Side-chain changes in a minibinder against FlgC

The target is the bacterial flagellar basal-body rod protein FlgC.

Target sequence: MDYDSAFQMAASGMSAQRMRMNVIANNIANADSTVSAGGGPYRRRSVVFEAVGRAPRNPVRLDGGRAVGGGVRVAGVVEERNDEKAFTLVYDPGHPQANADGWVLKPNIQVMAEMVNLLDATRAFDANVTMLNNLRQIAAKALEIGRL

Starting binder sequence: MDKEEKEFIAFEGQKISILRKIARRWIKDEKTRDEFRKELDDFEKLVEKMSDDSSPEDQEKLIDLLTKLKAKMKAAVQKEKAS

The predicted pose of the binder on its target:
């Protein structure tokens, strides 16, 4: 693997973590959204990563996009499709979306968990920045050694 | 400014934007919310200055300062949730 390929792997990791952060922001912004554009409450979204060079048969979430070895890229953004996992019922009979019995269907989103996911994304991004800076230092030292 | 430096600056701007949304939505005390808004305004100015030239030292300092701000905001949101 040449130097430019290593650089592109680290840069793709930065881009992947930025997209993940956008998804986290949407989850936080919509944690109380009982009506969304598609009807019903907002569904939590997550980023699916894949190792470079292979499409997974069953998408598997890596540990916060902190892949070890080769590069990662975003395979897609998925919503939680299981209604029992996607939503929670809250008794709030004054709510405009309350049913006849006074219950509101709300997104099942834990803001503190989303903040942990935010911290993980920023750490992974910073690690890619450090890797790029190390690659630059290695390249600079190699040019210096090549001098007489 | 090279591509990766642009990515860093864009990422820090997004981080600030997300923290503003968290403070606005999840911190009810107006005084506490205004304090975070002012700190975030200060960080945004730092990011804007770095868009012309950023050293590794400046990048590391900004990362450290925002990491501390994120911890303070997490604690503030937890405290409001407990009360």
């Amino acid at each position: 693997m040449d130097y430019d390929s290593a650089f592109q792997m680290a840069a793709s990791g930065m881009s992947a973590q930025r997209m993940r952060m956008n998804v986290i922001a949407n989850n936080i912004a919509n944690a109380d959204s009982t009506v969304s554009a598609g009807g019903g409450p907002y569904r939590r979204r997550s980023v699916v990563f894949e190792a470079v060079g292979r499409a997974p048969r069953n998408p598997v979430r890596l540990d916060g996009g902190r892949a070890v070895g080769g590069g990662v890229r975003v395979a897609g953004v998925v919503e939680e499709r299981n209604d029992e996992k996607a939503f929670t019922l809250v008794y709030d009979p004054g709510h405009p979306q309350a049913n006849a019995d006074g219950w509101v269907l709300k997104p099942n989103i834990q803001v503190m968990a989303e903040m942990v996911n935010l911290l993980d994304a920023t750490r992974a991004f910073d690690a890619n920045v450090t890797m790029l800076n190390n690659l630059r230092q290695i390249a600079a030292k190699a040019l210096e050694i090549g001098r007489l | 400014m090279d591509k990766e430096e642009k990515e860093f600056i864009a990422f820090e701007g997004q981080k600030i934007s997300i923290l503003r949304k968290i403070a606005r939505r999840w911190i009810k005390d107006e005084k506490t919310r205004d304090e975070f808004r002012k700190e975030l305004d200060d960080f945004e100015k730092l990011v804007e200055k770095m868009s012309d030239d950023s050293s590794p030292e400046d990048q590391e300092k900004l990362i450290d300062l925002l990491t501390k701000l994120k911890a303070k905001m997490k604690a503030a949101v937890q405290k409001e949730k407990a009360s």

Nothing was measured in the laboratory; every structure and every effect on binding is a model's prediction.

The first design makes the changes Lys15→Thr/Ala71→Glu. Lys15, in the binder's first helix, rests against target Thr122, while Ala71, in its third helix, has no steady partner. In our computational screen, the pair is predicted to strengthen binding greatly, and this design becomes the incumbent, the best so far and the base for further changes. The pose shifts: Thr15 touches target Leu118 and hydrogen-bonds to target Thr122, and binder Leu19 meets target Met115 and Leu118. A shorter side chain may let the helix settle against this patch, though Glu71 could share the credit.

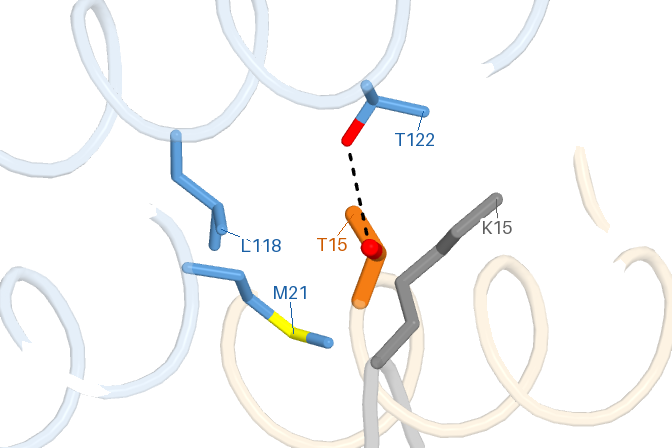
Lys15→Thr, with the old side chain in gray, the new one in orange, and target Met21, Leu118 and Thr122 in blue. Throughout, dashed lines are the polar contacts of just the one model drawn; the text goes by what most predictions agree on, which may be fewer bonds.

Glu7→Trp/Arg25→Tyr replaces two first-helix residues that form salt bridges with target Arg18 and Asp32, respectively. Per the model, the pair probably impairs recognition of the target severely, so the incumbent stays. The binder cannot be placed reliably, leaving its new contacts unknown. Uncharged rings cannot reproduce either salt bridge, which may explain the loss.

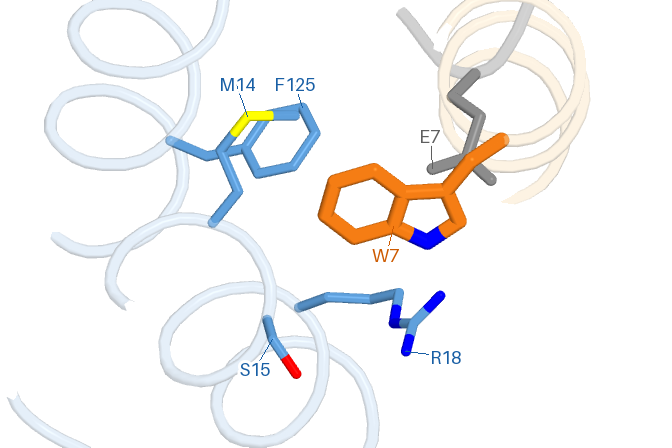
Glu7→Trp beside target Met14, Ser15, Arg18 and Phe125.

Next comes Ile22→Leu/Lys70→Phe. Binder Ile22, in the first helix, touches target Ile28, Val111 and Met115. Binder Lys70, in the third, lies against target Val116 and pairs with target Asp120, near the like charge of target Arg123. The model flags this design as probably far looser than the incumbent, and it is dropped. Leu22 loses target Val111, Phe70 moves to target Met115, Leu118 and Leu119, and binder Thr15 loses its contacts. The new hydrophobic packing seems not to repay these losses and the missing salt bridge.

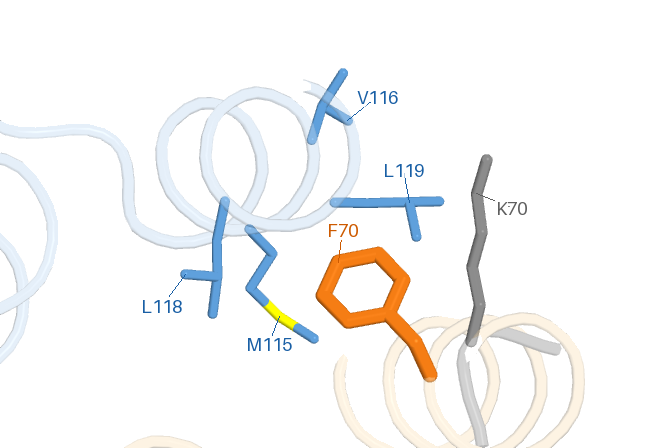
Lys70→Phe near target Met115, Val116, Leu118 and Leu119, with the old binder laid onto the new pose.

Ile18→Leu reshapes a first-helix side chain that touches target Leu118. The variant is expected to bind about as well as the incumbent, and is not adopted. Leu18 keeps that contact and adds target Ala25, while binder Thr15 loses its hydrogen bond. The effects may cancel, or both may be small.

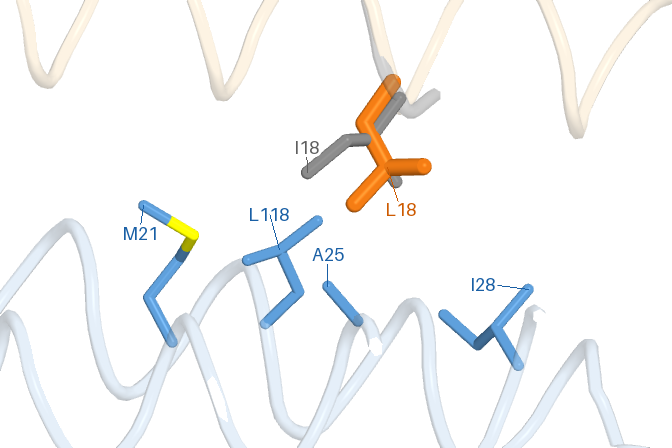
Ile18→Leu among target Met21, Ala25, Ile28 and Leu118.

Leu62→Arg/Ala76→His alters two third-helix residues that only graze target Asp126 and Met112, respectively. In our screen, the pair is predicted to weaken binding, and the incumbent stands. Arg62 finds no lasting partner despite the nearby acid, His76 leans on target Met112, and binder Phe8 reaches target Asp126. These contacts do not explain the decline.

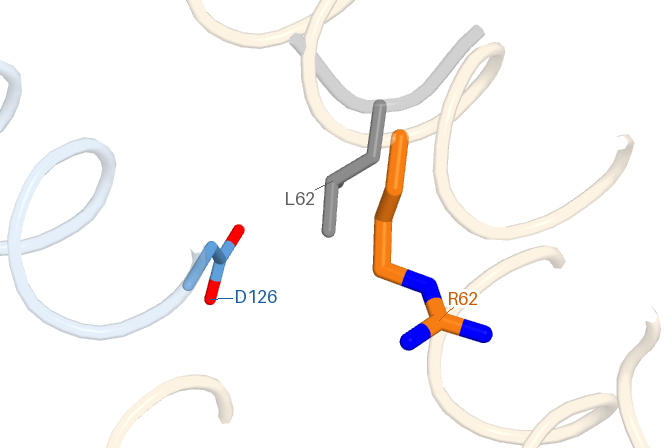
Leu62→Arg shown with target Asp126.

Phe11→Leu/Lys70→Asn involves both contacting helices. Binder Phe11, in the first, sits among target Gln17, Arg18, Met21, Thr122 and Phe125, and binder Lys70 bridges to target Asp120. Per the model, this design probably recognizes the target far less well, and it is set aside. No dependable pose emerges. Giving up a well-surrounded ring and a charge pair together is a plausible cause, but this design cannot divide the blame.

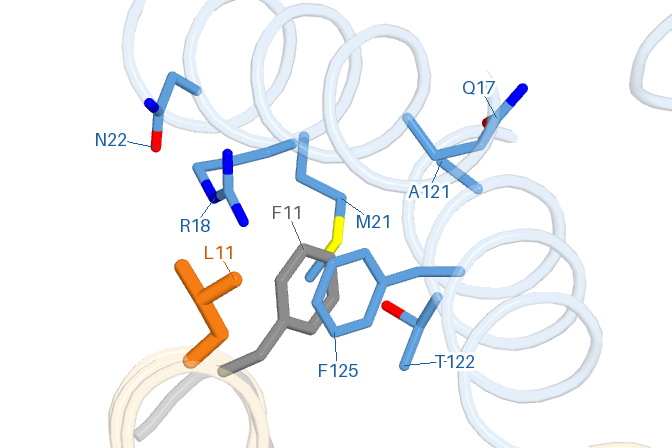
Phe11→Leu with target Gln17, Arg18, Met21, Thr122 and Phe125.

Phe11→His puts a smaller, more polar ring in place of the one lying between target Arg18, Met21, Phe125 and their neighbors. The prediction flags it as probably looser than the incumbent, so Phe11 stays. In a shifted pose, His11 keeps those partners but loses target Gln17 and Thr122, and binder Thr15 parts from target Leu118. Histidine probably fills this site less completely and offers it less nonpolar surface.

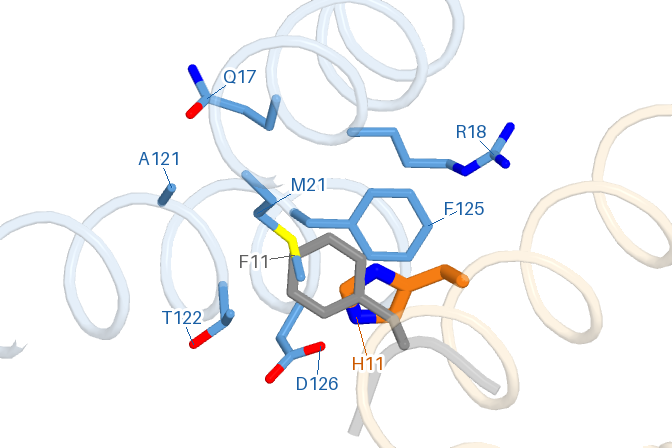
Phe11→His amid target Gln17, Arg18, Met21, Thr122 and Phe125.

Met73→Gln changes a third-helix residue that nestles against target Met112, Met115 and Val116. The variant is expected to bind far less tightly than the incumbent, and is discarded. Its placement on the target is uncertain. Glutamine is about as long as methionine, so the likely trouble is its amide, which would give up water to face a hydrophobic patch.

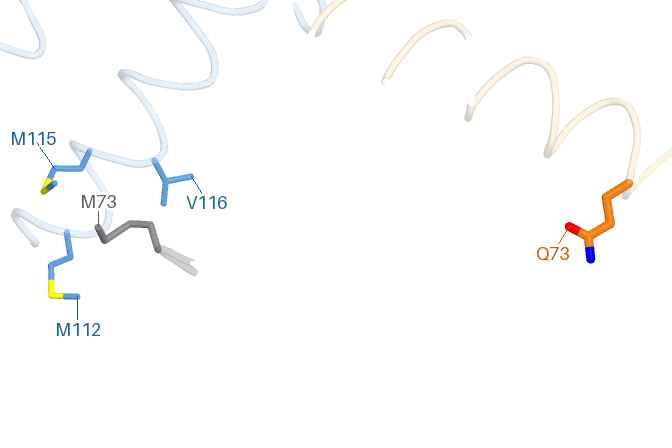
Met73→Gln by target Met112, Met115 and Val116, with the variant laid onto the earlier design's pose.

Ile22→Val trims one carbon from the side chain that meets target Ile28, Val111 and Met115. In our computational screen, the change is predicted to strengthen binding, and it joins the incumbent. Val22 keeps the same partners, and binder Ile63 gains target Arg123. The contacts say little about why, though a smaller side chain that still branches near the backbone may fit more comfortably.

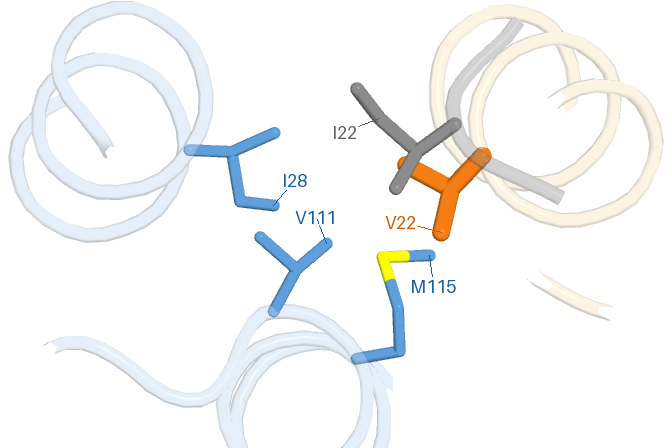
Ile22→Val facing target Ile28, Val111 and Met115.

Thr15→Leu replaces the residue that touches target Leu118 and hydrogen-bonds to target Thr122. Per the model, it probably impairs recognition greatly, and Thr15 is retained. Leu15 touches both partners without the hydrogen bond, while binder Phe11, Leu19 and Val22 lose target Gln17, Leu118 and Val111, respectively. Since Ile18→Leu loses the same bond at no evident cost, bulk is the likelier problem, which also fits the starting lysine.

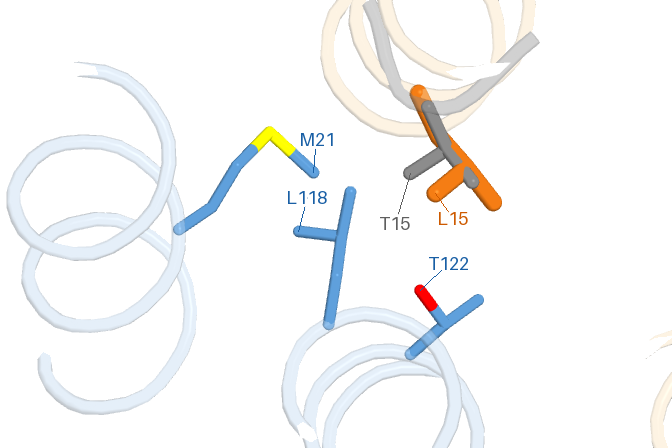
Thr15→Leu next to target Met21, Leu118 and Thr122.

Phe11→Trp enlarges the ring surrounded by target Gln17, Arg18, Met21, Thr122 and Phe125. The model flags it as probably much looser than the incumbent, which is kept. Trp11 holds all those partners and adds target Ala121, but the pose shifts and binder Thr15 loses its grip on target Leu118 and Thr122. The larger ring appears to gain room at its neighbor's expense.

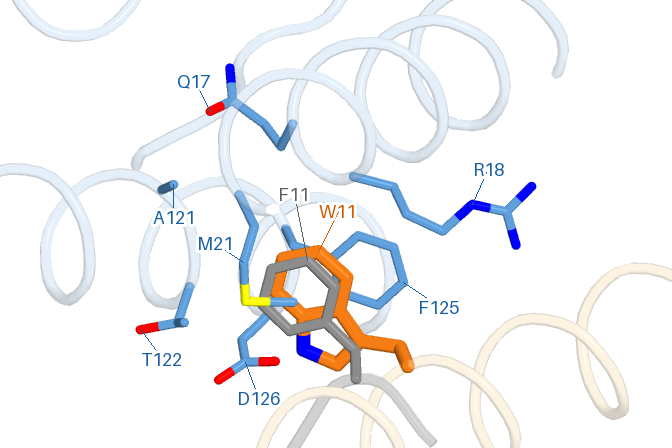
Phe11→Trp with target Gln17, Arg18, Met21, Ala121, Thr122 and Phe125.

Lys81→Glu reverses a charge near the end of the third helix, where the lysine has no regular target contact. The variant should, by prediction, bind about as well as the incumbent, and is not carried forward. Glu81 merely brushes target Gln110, binder Phe11 gains target Ala121, and binder Ile63 loses target Arg123. The position is probably too peripheral to matter much.

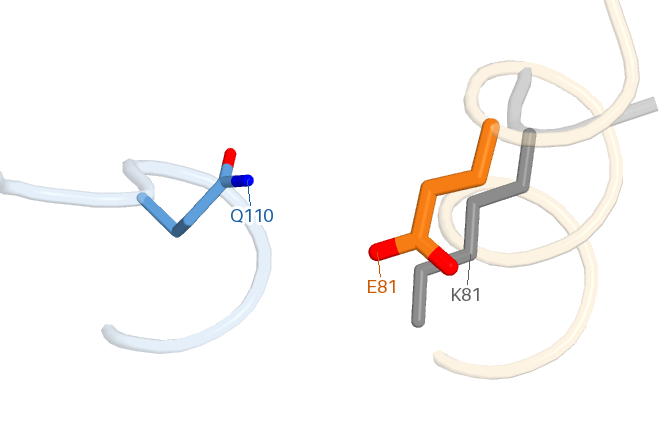
Lys81→Glu shown with target Gln110.

Glu7→Tyr/Glu12→Arg changes two acids in the first helix. Glu7 pairs with target Arg18, whereas Glu12 sits near the like charge of target Asp126. In our screen, the pair is predicted to weaken binding sharply, leaving the incumbent in place. The model settles on no trustworthy arrangement. Losing the Glu7 salt bridge is a suspect, as in the design with Trp7, but neither design isolates it.

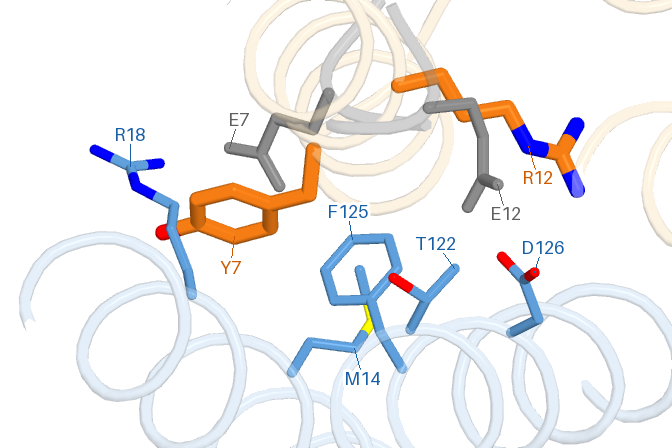
Glu7→Tyr/Glu12→Arg near target Met14, Arg18, Thr122, Phe125 and Asp126.

Phe11→Leu now comes alone, removing the ring that spans target Gln17, Arg18, Met21, Thr122 and Phe125. Per the model, it probably impairs recognition of the target, and it is not kept. Leu11 reaches only target Arg18 and Phe125. Taken with histidine and tryptophan, this suggests that the site needs phenylalanine's size and shape as well as its hydrophobicity.

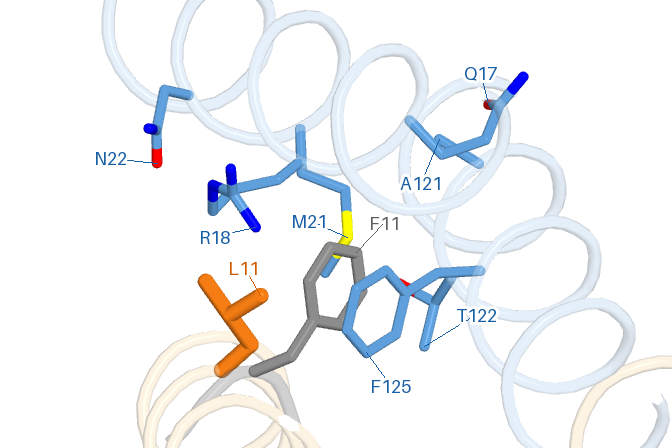
Phe11→Leu alongside target Gln17, Arg18, Met21, Thr122 and Phe125.

Ala10→Asn/Thr67→Asp alters first-helix Ala10, which has no stable partner, and third-helix Thr67, which skims target Arg123. The prediction flags the pair as probably tighter than the incumbent, and both changes are carried forward. Asn10 hydrogen-bonds to target Arg18, and Asp67 forms a salt bridge with target Arg123. Each offers oxygen to an arginine, so either or both may account for the gain.

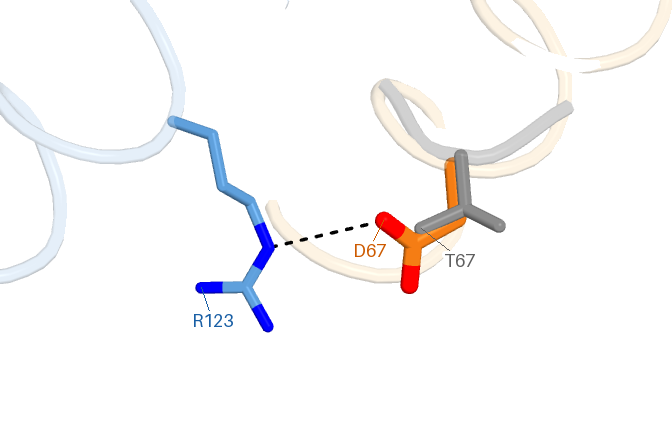
Thr67→Asp shown with target Arg123.

Glu12→Tyr/Asp67→Ser removes the binder's like charge beside target Asp126 and its salt bridge to target Arg123. The variant is expected to bind less tightly than the incumbent, and is dropped. Tyr12 lies against target Thr122 and Phe125 and hydrogen-bonds to target Asp126, but Ser67 hardly reaches the arginine, and binder Glu4 loses target Phe7 and Met14. The lost bridge may outweigh the tyrosine's contacts, although the tyrosine could carry its own cost.

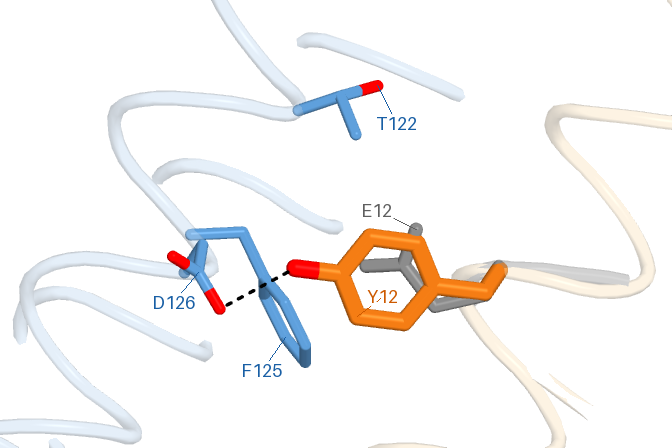
Glu12→Tyr beside target Thr122, Phe125 and Asp126.

Trp26→Met/Asp67→Ile replaces a first-helix ring that covers target Val111 and Met112, along with the acid paired with target Arg123. In our computational screen, the pair is predicted to weaken binding greatly, and the incumbent stays. The modelled pose is too uncertain to read. Reduced hydrophobic cover and a missing charge partner could both contribute.

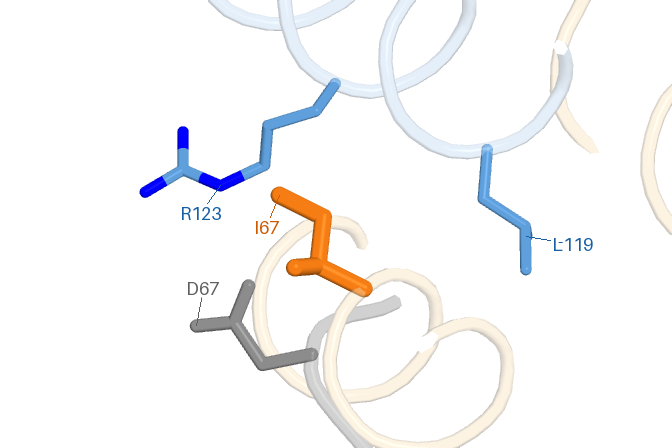
Asp67→Ile near target Leu119 and Arg123, with the variant laid onto the earlier design's pose.

The best design overall carries Ala10→Asn/Lys15→Thr/Ile22→Val/Thr67→Asp/Ala71→Glu. It is predicted to bind far better than the starting design, with a confidently modelled interface.

Final binder sequence: MDKEEKEFINFEGQTISILRKVARRWIKDEKTRDEFRKELDDFEKLVEKMSDDSSPEDQEKLIDLLDKLKEKMKAAVQKEKAS

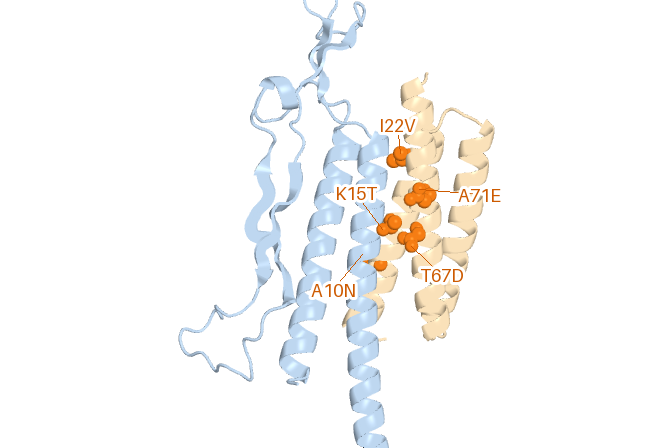
The whole final complex, with the target in pale blue, the binder in pale orange, and side chains that differ from the start as orange spheres.

The predictions favor a binder whose first and third helices present a closely sized, mostly hydrophobic center. Binder position 11 prefers phenylalanine, between target Met21 and Phe125, over leucine, histidine or tryptophan. Position 15 suits a small threonine beside target Leu118 and Thr122, position 22 a compact valine against target Val111 and Met115, and position 73 a nonpolar methionine on target Met112, Met115 and Val116. Position 18 accepts isoleucine or leucine.

Around that center, the predictions favor polar partners for the target's charges: binder Glu7 and Asn10 for target Arg18, binder Arg25 for target Asp32, binder Asp67 for target Arg123, and binder Lys70 for target Asp120. These preferences, like that for binder Trp26, rest on paired changes and are less certain. The changes to avoid, on this modelling, are resizing the binder's ring at 11, adding bulk at 15, putting a polar group at 73, and trading salt bridges for uncharged side chains.